Changing a minibinder against a WYL domain-containing protein

The target is a WYL domain-containing protein from Chloroflexota, possibly a single domain of it: MVSASEADAIIAEHKVIAVNLRWSRDGRNYRLDAAVLSLESGHMLRLRGFVGRTNRSLAVLFENTPIRKYTVHDRHRDPVSREVIRQPHKHYWDDDWQDKRVYIPDDIRTGDPNEELLDFLAECNIELNGRYLPGTFRELSMP

The starting binder is: SLDEALDELEKALNSKELPEEKKEQRIKSAREFVKEAKKATGEEAEEAKLDAIALFRVAIERQ

Modelled complex:
Amino acid sequence: MVSASEADAIIAEHKVIAVNLRWSRDGRNYRLDAAVLSLESGHMLRLRGFVGRTNRSLAVLFENTPIRKYTVHDRHRDPVSREVIRQPHKHYWDDDWQDKRVYIPDDIRTGDPNEELLDFLAECNIELNGRYLPGTFRELSMP
Amino acid sequence: SLDEALDELEKALNSKELPEEKKEQRIKSAREFVKEAKKATGEEAEEAKLDAIALFRVAIERQ
Repeated sequence: MVSASEADAIIAEHKVIAVNLRWSRDGRNYRLDAAVLSLESGHMLRLRGFVGRTNRSLAVLFENTPIRKYTVHDRHRDPVSREVIRQPHKHYWDDDWQDKRVYIPDDIRTGDPNEELLDFLAECNIELNGRYLPGTFRELSMP
Repeated sequence: SLDEALDELEKALNSKELPEEKKEQRIKSAREFVKEAKKATGEEAEEAKLDAIALFRVAIERQ
């Protein structure tokens, strides 16, 4: 298992994705997956993204360990109240992730998954050597 | 062809003016990445191979 110090060092290194980035449909959800190379150490990693109706996440994984993670959960009030509560929030991947580094982004514009992805890449020092093909996420709004 | 891409990367790294320890570290990382890529099955396996090959090309050019 990678140490917190090693994870921080890898996140700080300049990294590259060699292919175009695009979201793929998975039922009513969307997923993103790409290989990542750290130019300084030669470590090879994965970028994974998920967008669903009630939650979305972005993660950088090294040796199947998420060394950085950004998560958004959609919180609604009870059906009695129709107010949609949109708050800055941080969320953890279940109890197994409580020990992991908590990422609270100062520079990620919350709201649009396309902007969140690009900001997350910048926060993780990942250069995209291909093109980003933005998602429209139309299936999220269908009944 | 993933194995061939790995061989090309190893040759390129061995020809670089890097400390031997750093060459060994990068080769080890690439071998582990190939090992993990070979675990992919089904329709995802081909995409994983192509992504890894593209990444190794960048590694040859920029490392």

All structures here are computer models, and every effect on binding is predicted from them rather than measured.

1. Does A54N reduce the binder's hold on the target? Yes, the predicted hold is greatly reduced. A54, on the binder's third helix, only grazes the target's A18 and V19, and with asparagine there the complex cannot be modelled reliably. A larger, polar side chain probably has neither room nor a hydrogen-bond partner beside these nonpolar residues. The starting design remains the parent sequence, on which the next mutant is built.

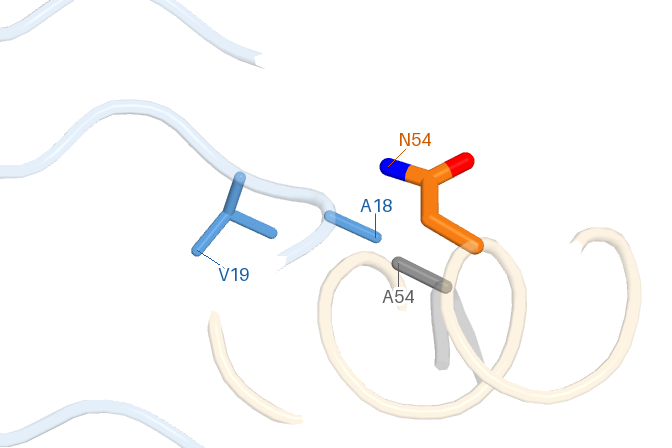
A54N, with the old side chain in gray, the new one in orange, and the target's A18 and V19 in blue. The close-ups each come from a single predicted structure, whose polar contacts are dashed; a bond that most other predictions lack is treated as absent in the text.

2. Which better describes the A59V mutant, a stronger binder than the parent sequence or a weaker one? A much weaker one, by prediction. A59, further along the third helix, makes only glancing contact with the target's L37. Valine might seem a natural partner for leucine, yet the mutant has no dependable bound arrangement, leaving no new contacts to explain the loss. Alanine stays.

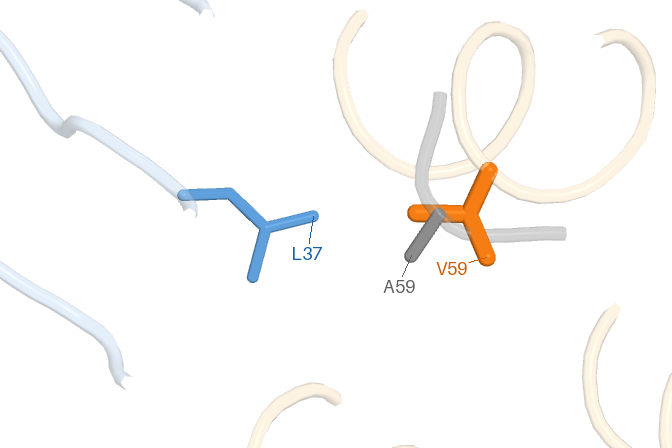
A59V beside the target's L37.

3. After R26L, does binding go up, down or stay flat? Up, in the model. R26, on the binder's second helix, lies against the target's G42 and hydrogen-bonds to the backbone of its E40. Leucine gives up that bond but still covers G42. Nearby, the binder's K22 gains a hydrogen bond to the backbone of target L39, and its Q25 settles against target G42 and H43, while the binder's L55 and Q63 lose contacts with target V36 and S38, respectively. A shorter, nonpolar side chain may let this helix sit more favorably over the glycine. R26L enters the parent sequence.

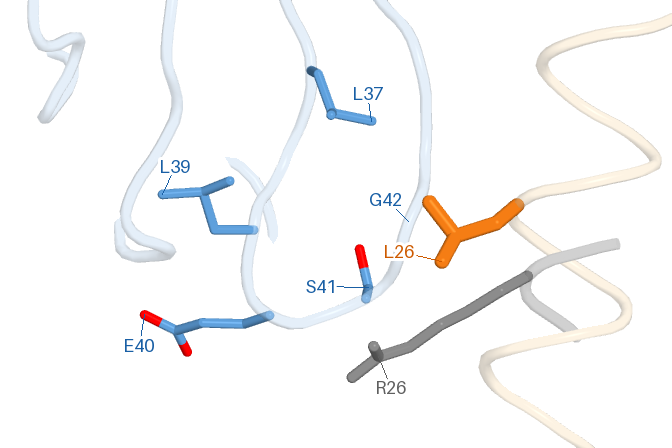
R26L with the target's L37, L39, E40, S41 and G42.

4. Is Q25S a good idea or a bad one for binding? A bad one, as the computed affinity drops. On the second helix, Q25 rests against the target's G42 and H43 and hydrogen-bonds to that histidine. Serine trades all this for a hydrogen bond to the backbone of target S41. It seems too short to do glutamine's job, and the change is set aside.

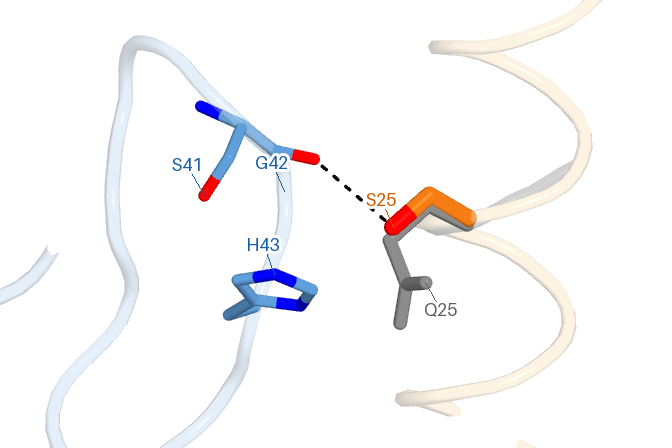
Q25S near the target's S41, G42 and H43.

5. Does V58T weaken or strengthen the binder's grip? Neither, for the predicted grip is essentially unchanged. V58, on the third helix, leans on the target's V16, and threonine does the same. The two side chains are similarly branched and close in size, so shape may matter more here than being entirely nonpolar. With no clear gain, the parent sequence keeps valine.

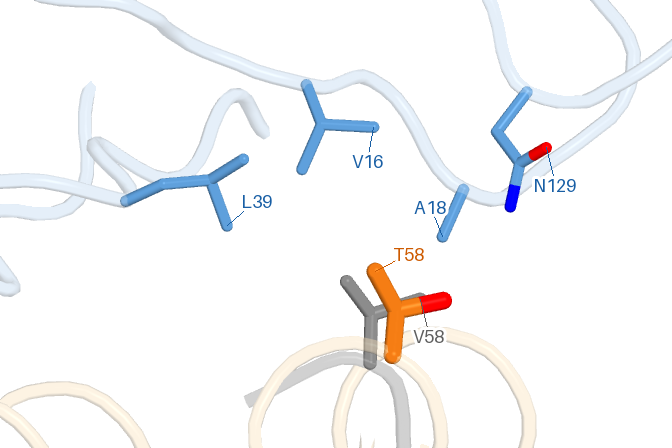
V58T with the target's V16, A18, L39 and N129.

6. Should we worry that L55A might wreck binding? Yes, binding is predicted to worsen sharply. L55 extends from the third helix into a nonpolar patch formed by the target's A18, A35, L37 and M44. With alanine, no convincing complex emerges. A lone methyl group probably leaves too much of this central patch unfilled, and the mutant is dropped.

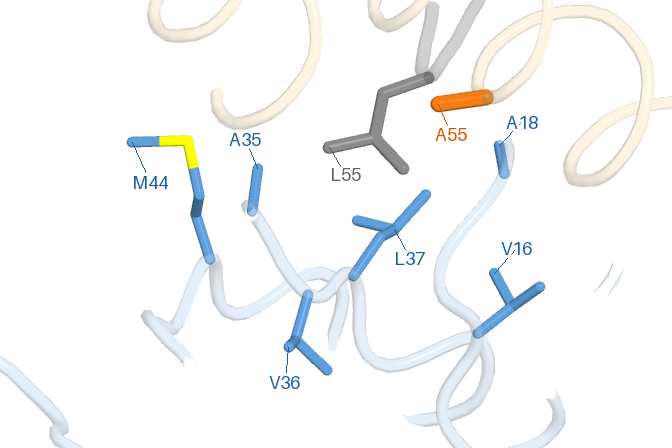
L55A among the target's V16, A18, A35, V36, L37 and M44.

7. Does A59T loosen the binder's hold? No, the modelled hold is about the same. Where the third helix's alanine just brushes the target's L37, threonine makes fuller contact, to no evident benefit. Recall that valine, nearly the same shape, fared far worse at this position. Size and branching alone therefore cannot account for that loss, and the contacts do not explain the difference. A59 is retained.

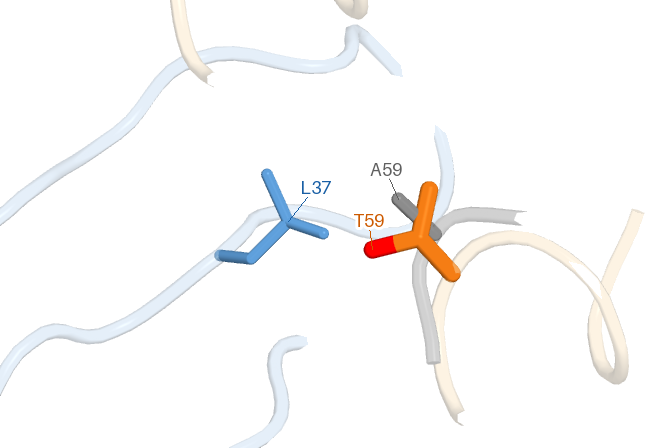
A59T beside the target's L37.

8. Is the S29H mutant a stronger or a weaker binder than the parent sequence? It is predicted to be far weaker. S29, on the second helix, hydrogen-bonds to the backbone of the target's G42 and touches its M44. Histidine preserves both interactions and reaches target H43 as well, but the binder's Q25 loses its snug fit against target G42 and H43. The bulky ring seems to gain its contact at the expense of a neighbor one turn away. Serine stays.

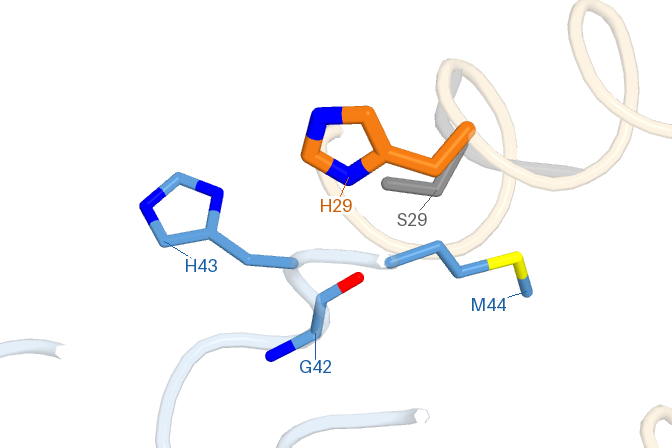
S29H with the target's G42, H43 and M44.

9. Up, down or flat: where does binding go with Q25R? Down, according to the prediction. Like glutamine, arginine lies along the target's G42 and H43, but its hydrogen bond goes to the backbone of target S41 instead of to H43. The binder's L55 also slips away from target A18. Serine, short, and arginine, long, both make this switch of partner and both do worse, which suggests that the bond to H43 is worth having. Q25 is kept.

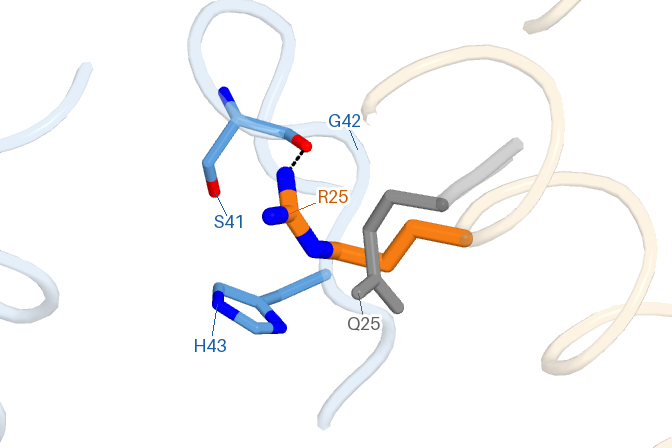
Q25R near the target's S41, G42 and H43.

10. Good idea or bad idea, S29E? Bad, since binding is expected to drop. Glutamate lies across the target's G42, H43 and M44 and hydrogen-bonds to H43 and the M44 backbone, but serine's bond to the G42 backbone is gone. The binder's Q25 again loses its fit against target G42 and H43, and its L55 exchanges target A18 for V36. As with histidine, a larger residue appears to disturb the surrounding fit, so a busier side chain need not mean a better interface. The change is not adopted.

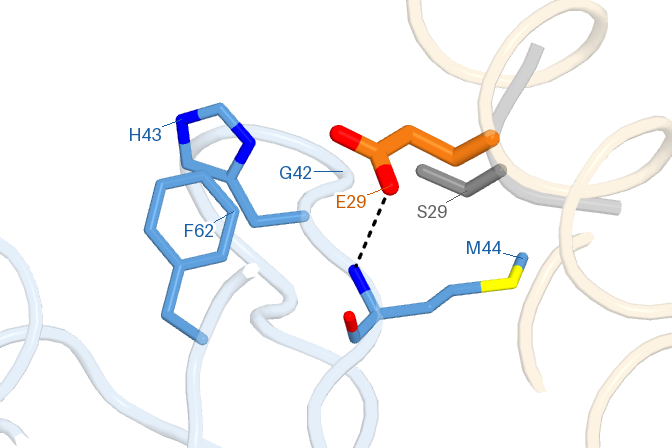
S29E with the target's G42, H43, M44 and F62.

11. Would R62L weaken or strengthen the grip on the target? It weakens the computed grip a great deal. R62, near the end of the third helix, lays its side chain against the target's L39 and forms a salt bridge with its E127. Leucine maintains the contact with L39 but has no charge to offer E127. The missing salt bridge is the likeliest cause, and arginine remains.

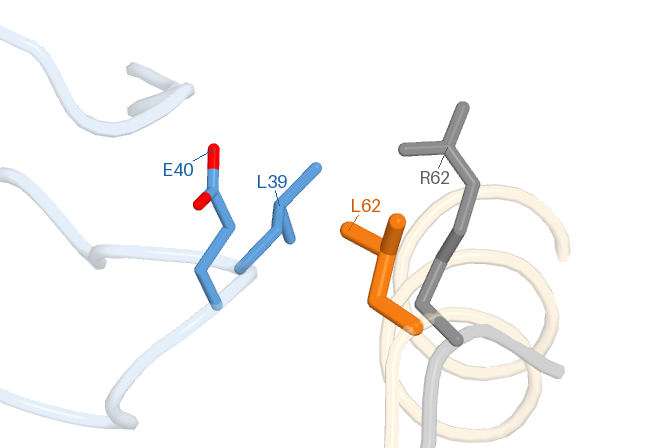
R62L, with the old binder laid onto the new pose, beside the target's L39 and E40.

12. Is there reason to fear that L55T will spoil binding? No, it is predicted to enhance it. Leucine on the third helix touches the target's A18, A35, L37 and M44, whereas threonine keeps only M44, so the contacts do not explain the gain. Given how badly alanine fared, one possibility is that the site needs some bulk, and that a compact, branched side chain supplies enough while letting the helix seat more comfortably. L55T joins R26L in the parent sequence.

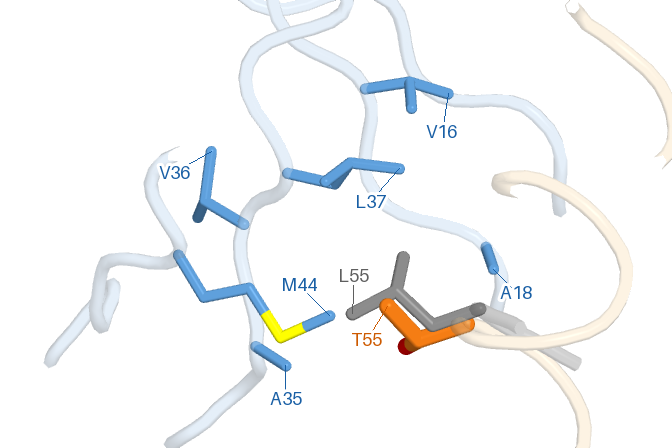
L55T among the target's V16, A18, A35, V36, L37 and M44.

13. Does K22V reduce how well the binder holds on? Yes, the predicted hold falls steeply. K22, early in the second helix, hydrogen-bonds to the backbone of the target's L39, in a loop. Valine merely skims target E40, S41 and G42. Its short hydrocarbon side chain cannot donate a hydrogen bond, which probably leaves this end of the helix without its tether. Lysine is kept.

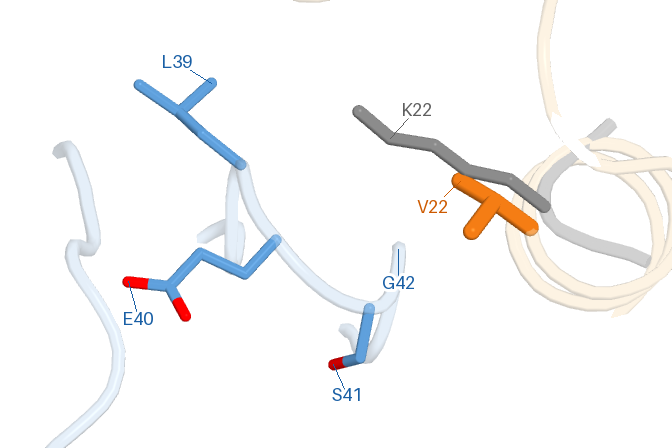
K22V next to the target's L39, E40, S41 and G42.

14. Which is the A30V mutant, a stronger binder than the parent sequence or a weaker one? The prediction makes it much weaker. A30, on the second helix, is only just in touch with the target's M44, and with valine the binder cannot be placed on the target with any certainty. The added methyl groups may crowd the interface or the binder's own core, so a light contact should not be read as spare room. Alanine stays.

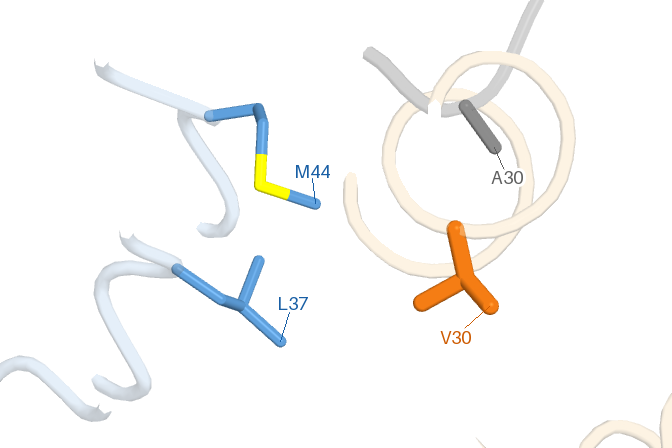
A30V near the target's L37 and M44.

15. Does binding rise, fall or stay flat after S29T? It falls a long way in the model. Threonine retains a hydroxyl like the one that lets serine bond to the backbone of the target's G42, next to its M44, yet no trustworthy complex results. Histidine, glutamate and threonine are all larger than serine and all do worse, pointing to a tight spot where even an extra methyl is unwelcome. S29 remains.

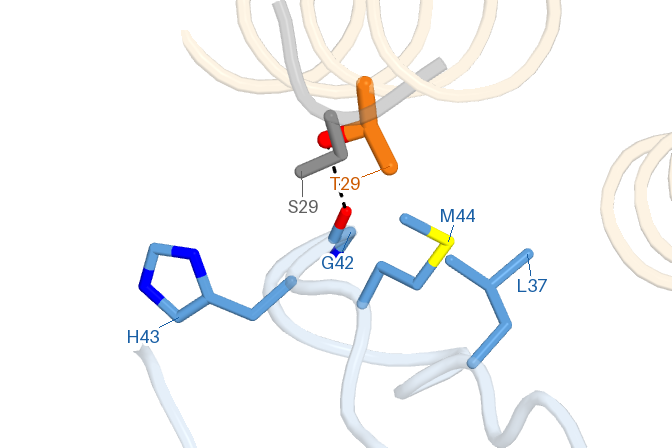
S29T with the target's L37, G42, H43 and M44.

16. Is D51E a good idea or a bad one? A good one, as the predicted affinity rises. D51, on the third helix, sits against the target's V19 and A35 and hydrogen-bonds to the A35 backbone. Glutamate does all of this and also forms a salt bridge with target R46, presumably because its extra methylene carries the charge far enough. The binder's K22, T55 and V58 gain contact with target E40, L37 and V16, respectively, while its F56 leaves target M44. D51E is carried forward.

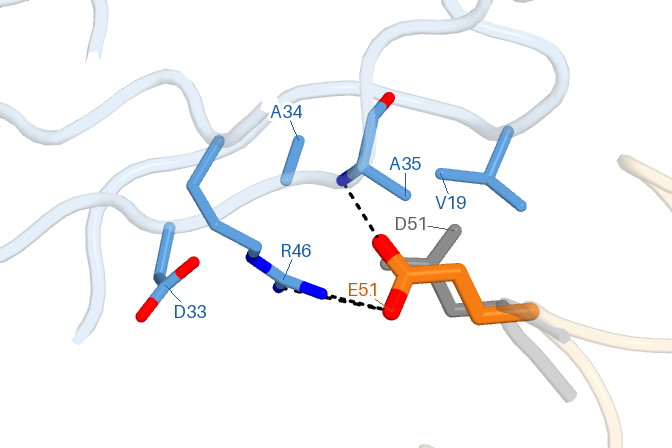
D51E with the target's V19, D33, A34, A35 and R46.

The best design overall is R26L/D51E/L55T, predicted to bind far better than the starting design, with a confidently modelled interface. Its sequence is: SLDEALDELEKALNSKELPEEKKEQLIKSAREFVKEAKKATGEEAEEAKLEAIATFRVAIERQ

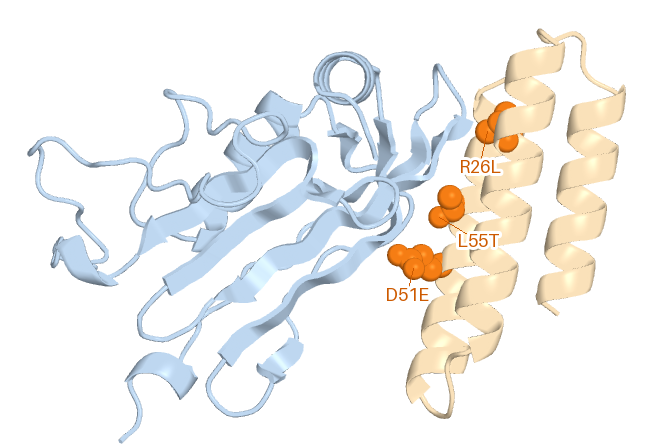
The whole final complex, with the target in pale blue, the binder in pale orange, and the side chains that differ from the start as orange spheres.

So what does this target want from a binder? Along the binder's second helix, the predictions favor a close fit to the target's stretch from L39 to M44. That means a long hydrogen-bond donor, lysine, at 22 for the L39 backbone, glutamine at 25 for H43, leucine rather than arginine at 26 over G42, and a small serine at 29 for the G42 backbone. The binder's F33 lies against target A35 and M44, though it was never varied.

Along the third helix, the predictions favor compact side chains flanked by charges. Threonine at 55 meets target L37 and M44, and valine at 58 meets target V16 and A18, with threonine serving about as well there. On one side, glutamate at 51 reaches target R46. On the other, arginine at 62 pairs with target E127 and, in the final model, hydrogen-bonds to N129.

The predictions argue against enlarging binder positions 29, 30 and 54, placing valine at 59, cutting 55 down to alanine, or giving up the polar interactions at 22, 25 and 62. They favor side chains that reach their partners without unsettling their neighbors, even where a larger residue would touch more of the target.